Side-chain replacements in a minibinder against an Erythrobacteraceae Hpt domain

This site posed the problem of covering a hydrophobic, mostly helical surface while accommodating the polar groups in and around it. On the target, an Hpt domain-containing protein from Erythrobacteraceae, leucines, valines and a phenylalanine lay beside serine hydroxyls and acidic side chains, which are costly to bury without a partner.

Target sequence: MRMLPRSLDTALATAVGPDPALHRELRDALLESVERQVDLLRQARGDAHWYTVSARIRGLAVSFMDEDLTTVADAALLSAPGEPVVIDELTRWIEQTREEPIPG

Starting 78-residue minibinder: MSAVEEFKEIFSEYGDGVEEMVELYEKMYELDPELAEKNLILLKMIKKIKSKKRRKKAFKHFAKKVKKEVKELEEENQ

None of these binders was made or assayed, and all structures and outcomes were computed.

Mutant 1. Glu75Lys reversed a charge on binder helix 4, where the glutamate had no lasting contact with the target. The replacement was computed to be neutral, and the starting design remained the running best. Lysine also stayed clear of the target, which probably explained the indifference.

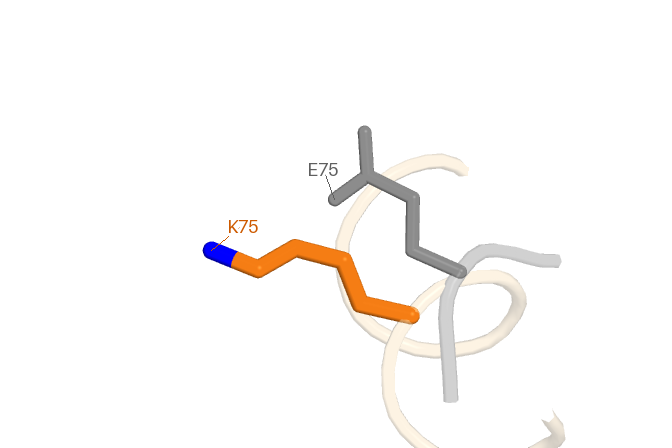
Glu75Lys, with the old side chain gray and the new one orange; target residues, blue in close-ups, were too distant to draw. Dashes in these pictures mark polar contacts in a single prediction; the text goes by what most predictions agree on, which may be fewer bonds.

Mutant 2. Ile41Ser shortened a side chain on binder helix 3 that had rested against target Gly59, Leu60 and Ser63. It was computed to make little difference and was not kept. Serine made no steady contact and the binder adopted a different pose, so the result did not show that isoleucine was dispensable in the original arrangement.

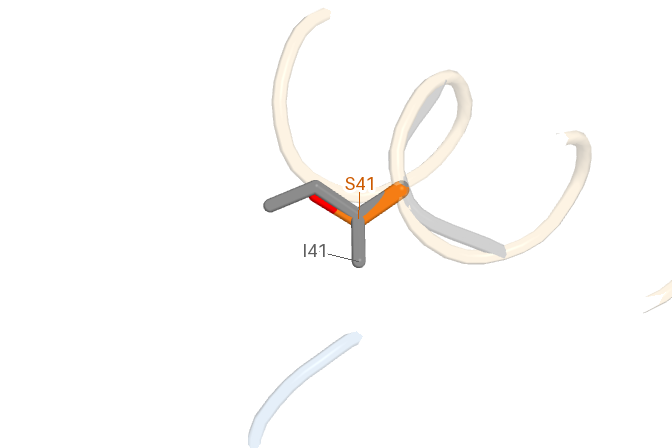
Ile41Ser, with the old binder laid onto the new pose and no target residue near enough to draw.

Mutant 3. On binder helix 4, His61Gln replaced a ring that lay against target Val16 and Gly17. This was computed to be favorable, and the mutant became the running best. Glutamine kept the contact with target Val16, while binder Arg54 gained packing against target Glu25 and binder Leu42 lost it with target Ser63. A flexible amide may have fitted the end of this target helix better than a rigid ring.

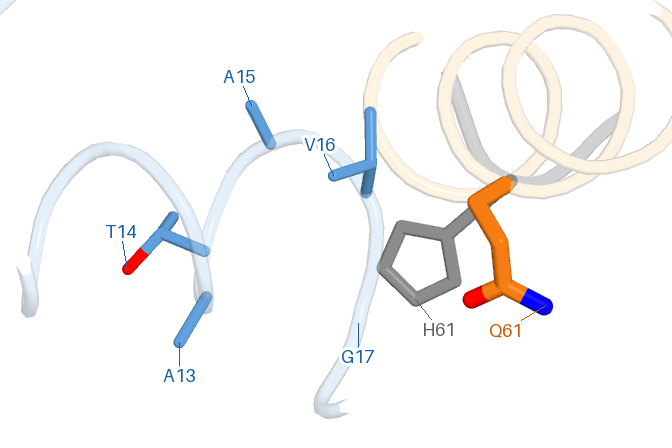
His61Gln beside target Ala13, Thr14, Ala15, Val16 and Gly17.

Mutant 4. Lys38Leu put a branched hydrocarbon on binder helix 3, where lysine had leaned on target Val62. The computed effect was strongly unfavorable, and lysine stayed. The mutant could not be placed reliably on the target, leaving no new contacts to interpret. Lysine's reach or charge may have mattered, even beside a hydrophobic partner.

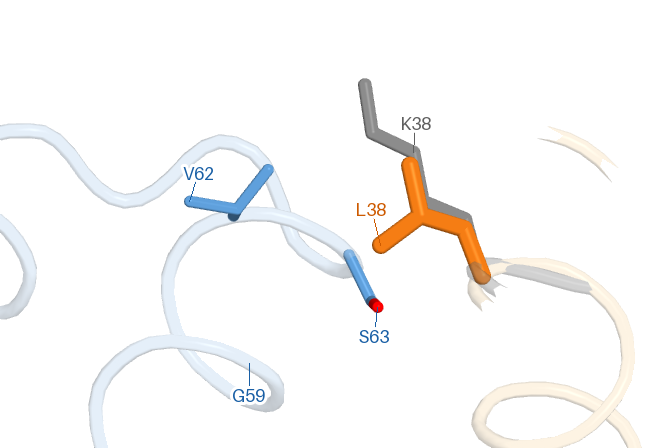
Lys38Leu laid onto the earlier design's pose, with target Gly59, Val62 and Ser63.

Mutant 5. Lys38Thr exchanged the same binder lysine, next to target Val62, for a short polar residue. It was computed to be unfavorable and was dropped. Threonine touched target Ser63 instead of Val62. Both leucine and threonine are shorter than lysine and uncharged, so these mutants could not separate length from charge.

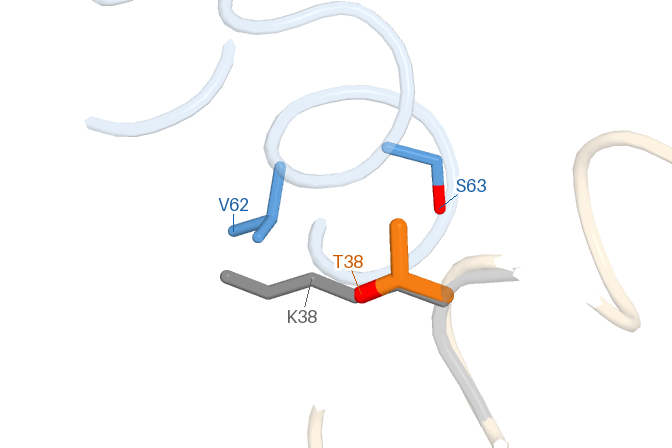
Lys38Thr with target Val62 and Ser63.

Mutant 6. Leu42Gln introduced an amide on binder helix 3, where leucine had contacted target Ala15 and Phe64. Computed to be strongly favorable, it joined Gln61 in the running best. Glutamine still lay against target Phe64 and formed a hydrogen bond to the backbone of target Ser63, while binder Ile46 gained contact with target Leu26. The likely advantage was a side chain that could satisfy a backbone polar group while still covering the aromatic ring.

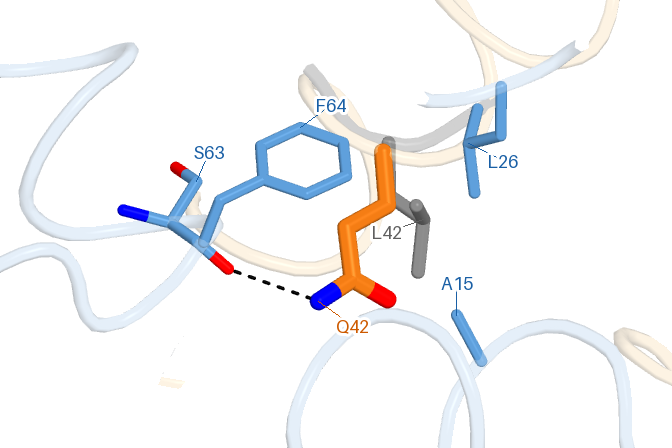
Leu42Gln among target Ala15, Leu26, Ser63 and Phe64.

Mutant 7. Gln61Tyr and Phe62Tyr changed neighbors on binder helix 4: the glutamine had touched target Val16, and the phenylalanine had only grazed target Ala15. The pair was computed to be strongly unfavorable, and neither was retained. Binder Tyr61 spread across target Ala15, Val16 and Gly17, while binder Tyr62 remained marginal. Elsewhere, hydrogen bonds formed to target Ser33 and Glu25, but binder Ile49 lost target Leu26. The added bulk may have shifted the binder, though neither tyrosine could be blamed individually.

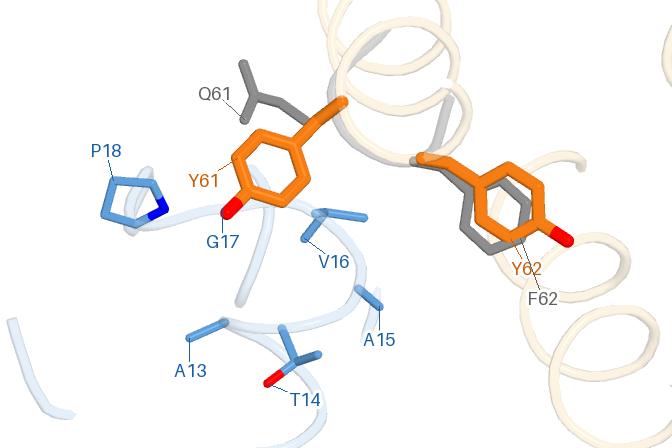
Gln61Tyr and Phe62Tyr along the target stretch from Ala13 to Pro18.

Mutant 8. Ile49Val and Ser51Glu altered the binder loop between helices 3 and 4. Isoleucine had sat against target Glu25 and Leu26, with serine just brushing Glu25. Together they were computed to be strongly unfavorable and were discarded. Valine touched target Leu22, Glu25 and Leu26, the new glutamate stayed at the fringe, and binder Lys57 lost its packing against target Asp19 and Leu22. Repulsion from target Glu25 was a plausible cause, but the smaller valine could also have contributed.

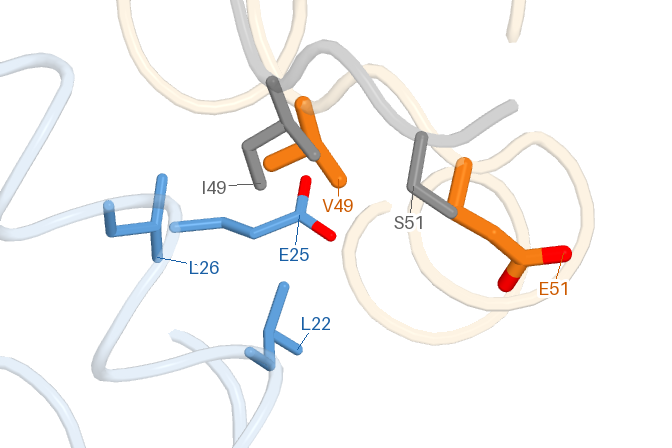
Ile49Val and Ser51Glu near target Leu22, Glu25 and Leu26.

Mutant 9. Ile49Asn placed a small amide where the binder's isoleucine had covered target Glu25 and Leu26. The result was computed to be unfavorable by a wide margin, so isoleucine was kept. No dependable pose emerged. Loss of hydrophobic cover for target Leu26 was a reasonable inference, though there were no contacts to confirm it.

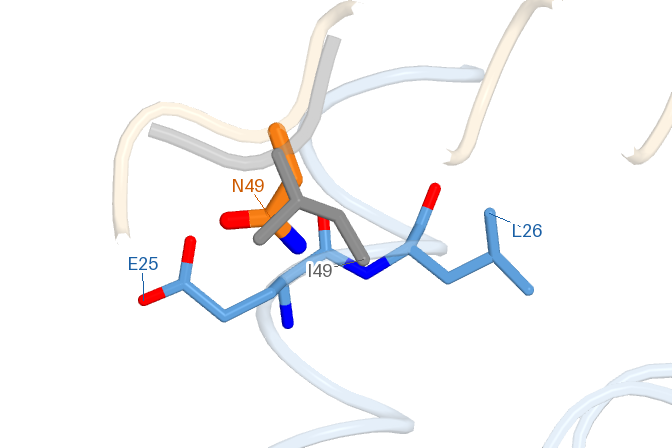
Ile49Asn laid onto the earlier design's pose, with target Glu25 and Leu26.

Mutant 10. Ile49Val was paired with Lys50Glu in the binder loop, where isoleucine had contacted target Glu25 and Leu26 and lysine had formed a salt bridge with target Glu32. This combination was computed to be strongly unfavorable and was not carried forward. Valine again added target Leu22, and binder Glu50 made a backbone hydrogen bond to target Glu25, but the salt bridge was gone. Both valine mutants brought negative charge toward an acidic surface, which may have been the shared liability; valine was never examined alone.

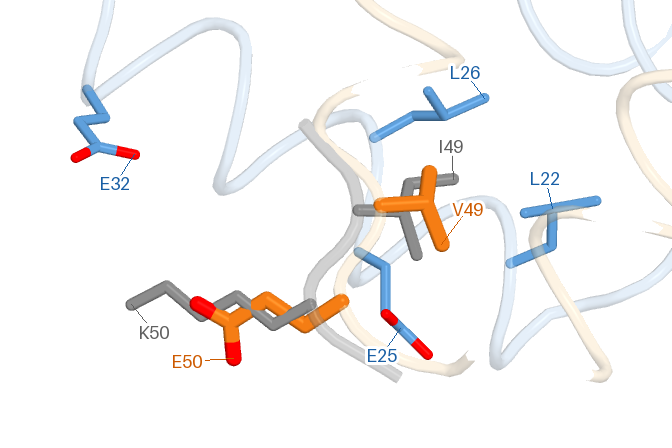
Ile49Val and Lys50Glu with target Leu22, Glu25, Leu26 and Glu32.

Mutant 11. Arg54Tyr replaced an arginine on binder helix 4 that lay across target Ala21, Leu22 and Glu25 and formed a salt bridge with that glutamate. The computed outcome was essentially unchanged, and arginine stayed. Tyrosine covered the same residues without the salt bridge, suggesting that covering this surface mattered more than pairing the charge.

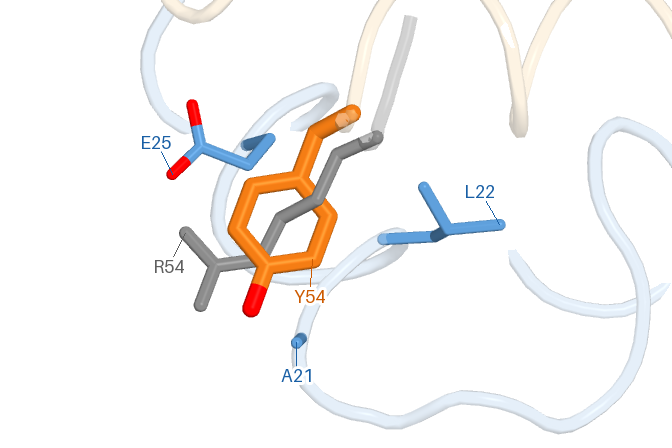
Arg54Tyr against target Ala21, Leu22 and Glu25.

Mutant 12. Met45Glu brought a carboxylate to binder helix 3, where methionine had nestled against target Ser33, Leu60 and Phe64. It was computed to be neither favorable nor unfavorable, leaving the running best as it was. Glutamate kept contact with target Leu60 and Phe64, and both it and binder Lys48 hydrogen-bonded to target Ser33. Those bonds may have offset the cost of placing a charge beside hydrophobic residues.

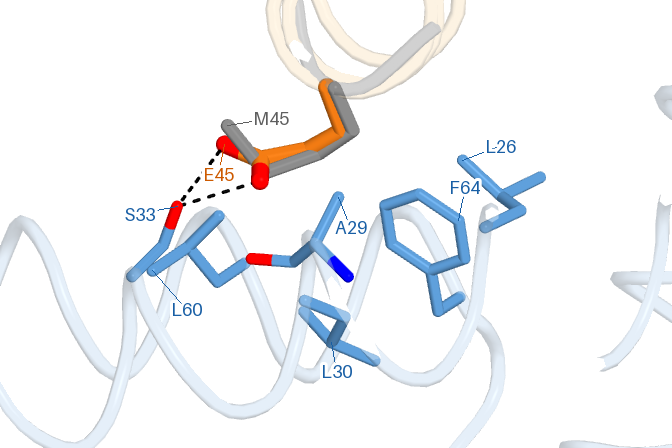
Met45Glu among target Leu26, Ala29, Leu30, Ser33, Leu60 and Phe64.

Mutant 13. Lys48Tyr removed a positive charge on binder helix 3 that sat close to another, target Arg36. The replacement was computed to be strongly unfavorable and was set aside. The binder's placement became uncertain, so contacts could not explain the result. Any relief of repulsion was apparently outweighed, perhaps because a rigid ring fitted poorly where lysine could bend.

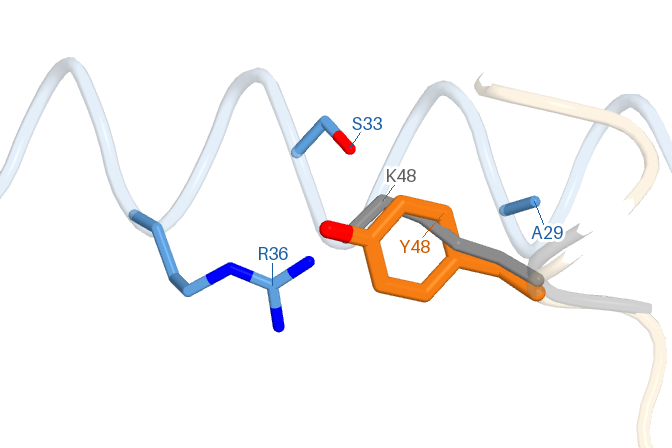
Lys48Tyr laid onto the earlier design's pose, with target Ala29, Ser33 and Arg36.

Mutant 14. Lys57Arg changed a residue on binder helix 4 that touched target Leu22 and Asp19, forming a salt bridge with the latter. With no appreciable change computed, lysine was retained. Arginine preserved the salt bridge and the leucine contact, so either long, positive side chain seemed adequate.

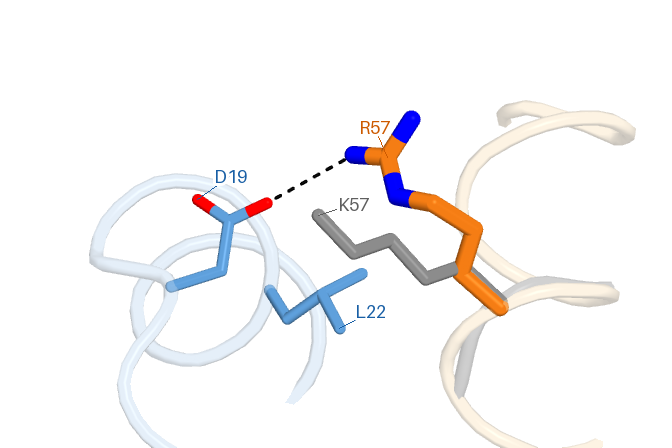
Lys57Arg beside target Asp19 and Leu22.

Mutant 15. Lys65Thr shortened a residue on binder helix 4 that had rested on target Thr14 and Ala15. It was computed to be neutral and was not adopted. Threonine touched target Thr14 and hydrogen-bonded to its backbone but gave up Ala15, while binder Lys38 lost target Val62. The gains and losses may have canceled.

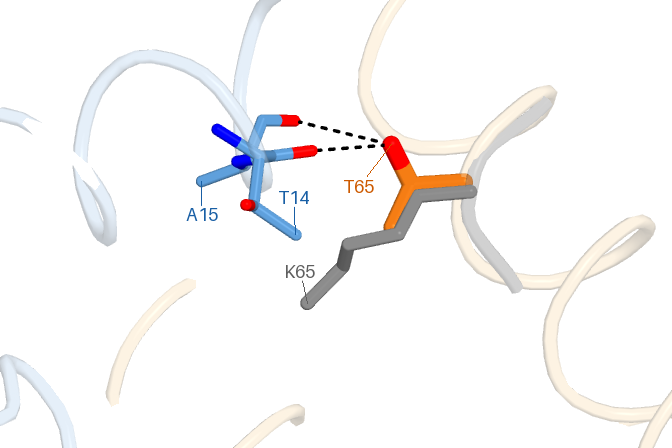
Lys65Thr with target Thr14 and Ala15.

Mutant 16. Met45Ile and Ile49Phe came together. The binder's methionine had contacted target Ser33, Leu60 and Phe64, and its isoleucine target Glu25 and Leu26. The pair was computed to be favorable, and both entered the running best. Binder Ile45 met target Leu26, Ala29, Leu30, Leu60 and Phe64, while binder Phe49 spanned target Leu22, Glu25 and Leu26. Hydrogen bonds also appeared from binder Lys48 to target Ser33 and from the backbone of binder Ser51 to target Glu25. Fuller coverage of the leucine-rich surface probably helped, although neither replacement could be credited alone.

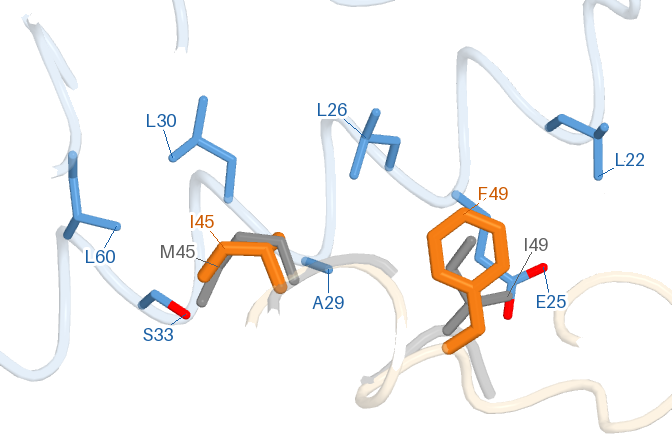
Met45Ile and Ile49Phe with target Leu22, Glu25, Leu26, Ala29, Leu30, Ser33 and Leu60.

Mutant 17. Phe62Thr removed a ring on binder helix 4 that had only skimmed target Ala15. An unfavorable effect was computed, and phenylalanine stayed. Threonine was equally peripheral, but contacts shifted elsewhere: binder Phe49 traded target Leu22 for Ala29, and binder Lys38 and Ala58 lost target Val62 and Val16, respectively. The ring may have supported the interface indirectly, through the binder's own packing.

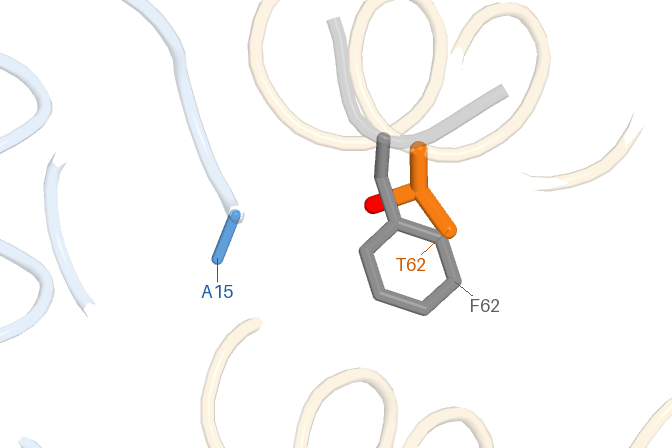
Phe62Thr near target Ala15.

The best design overall was mutant 16, carrying Leu42Gln, Met45Ile, Ile49Phe and His61Gln. It was computed to be far more favorable than the start, with a confidently predicted interface.

Final sequence: MSAVEEFKEIFSEYGDGVEEMVELYEKMYELDPELAEKNLIQLKIIKKFKSKKRRKKAFKQFAKKVKKEVKELEEENQ

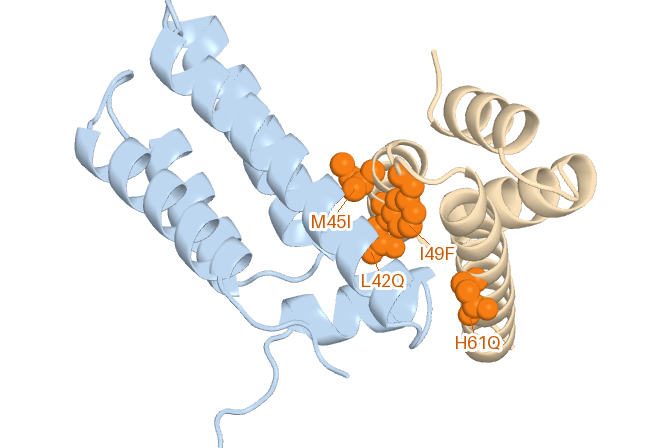
The whole final complex, with the target pale blue, the binder pale orange and side chains that differ from the start as orange spheres.

The predictions favored a hydrophobic center with well-placed amides beside it. Binder Ile45 and Phe49, as a pair, covered the target's leucines and Phe64. Glutamine at binder position 42 gave the clearest single gain, reaching the backbone of target Ser63, and glutamine at binder position 61 suited the edge by target Val16. Binder Ile41 covered target Gly59 and Leu60 and may have helped set the pose.

Around that center, the predictions favored keeping the binder's lysines at 38 and 48 and its phenylalanine at 62, whereas positions 54, 57 and 65 each tolerated an alternative. They disfavored asparagine at binder position 49, paired tyrosines at 61 and 62, and valine at 49 combined with glutamate at 50 or 51, where the loop faced the target's acidic side chains.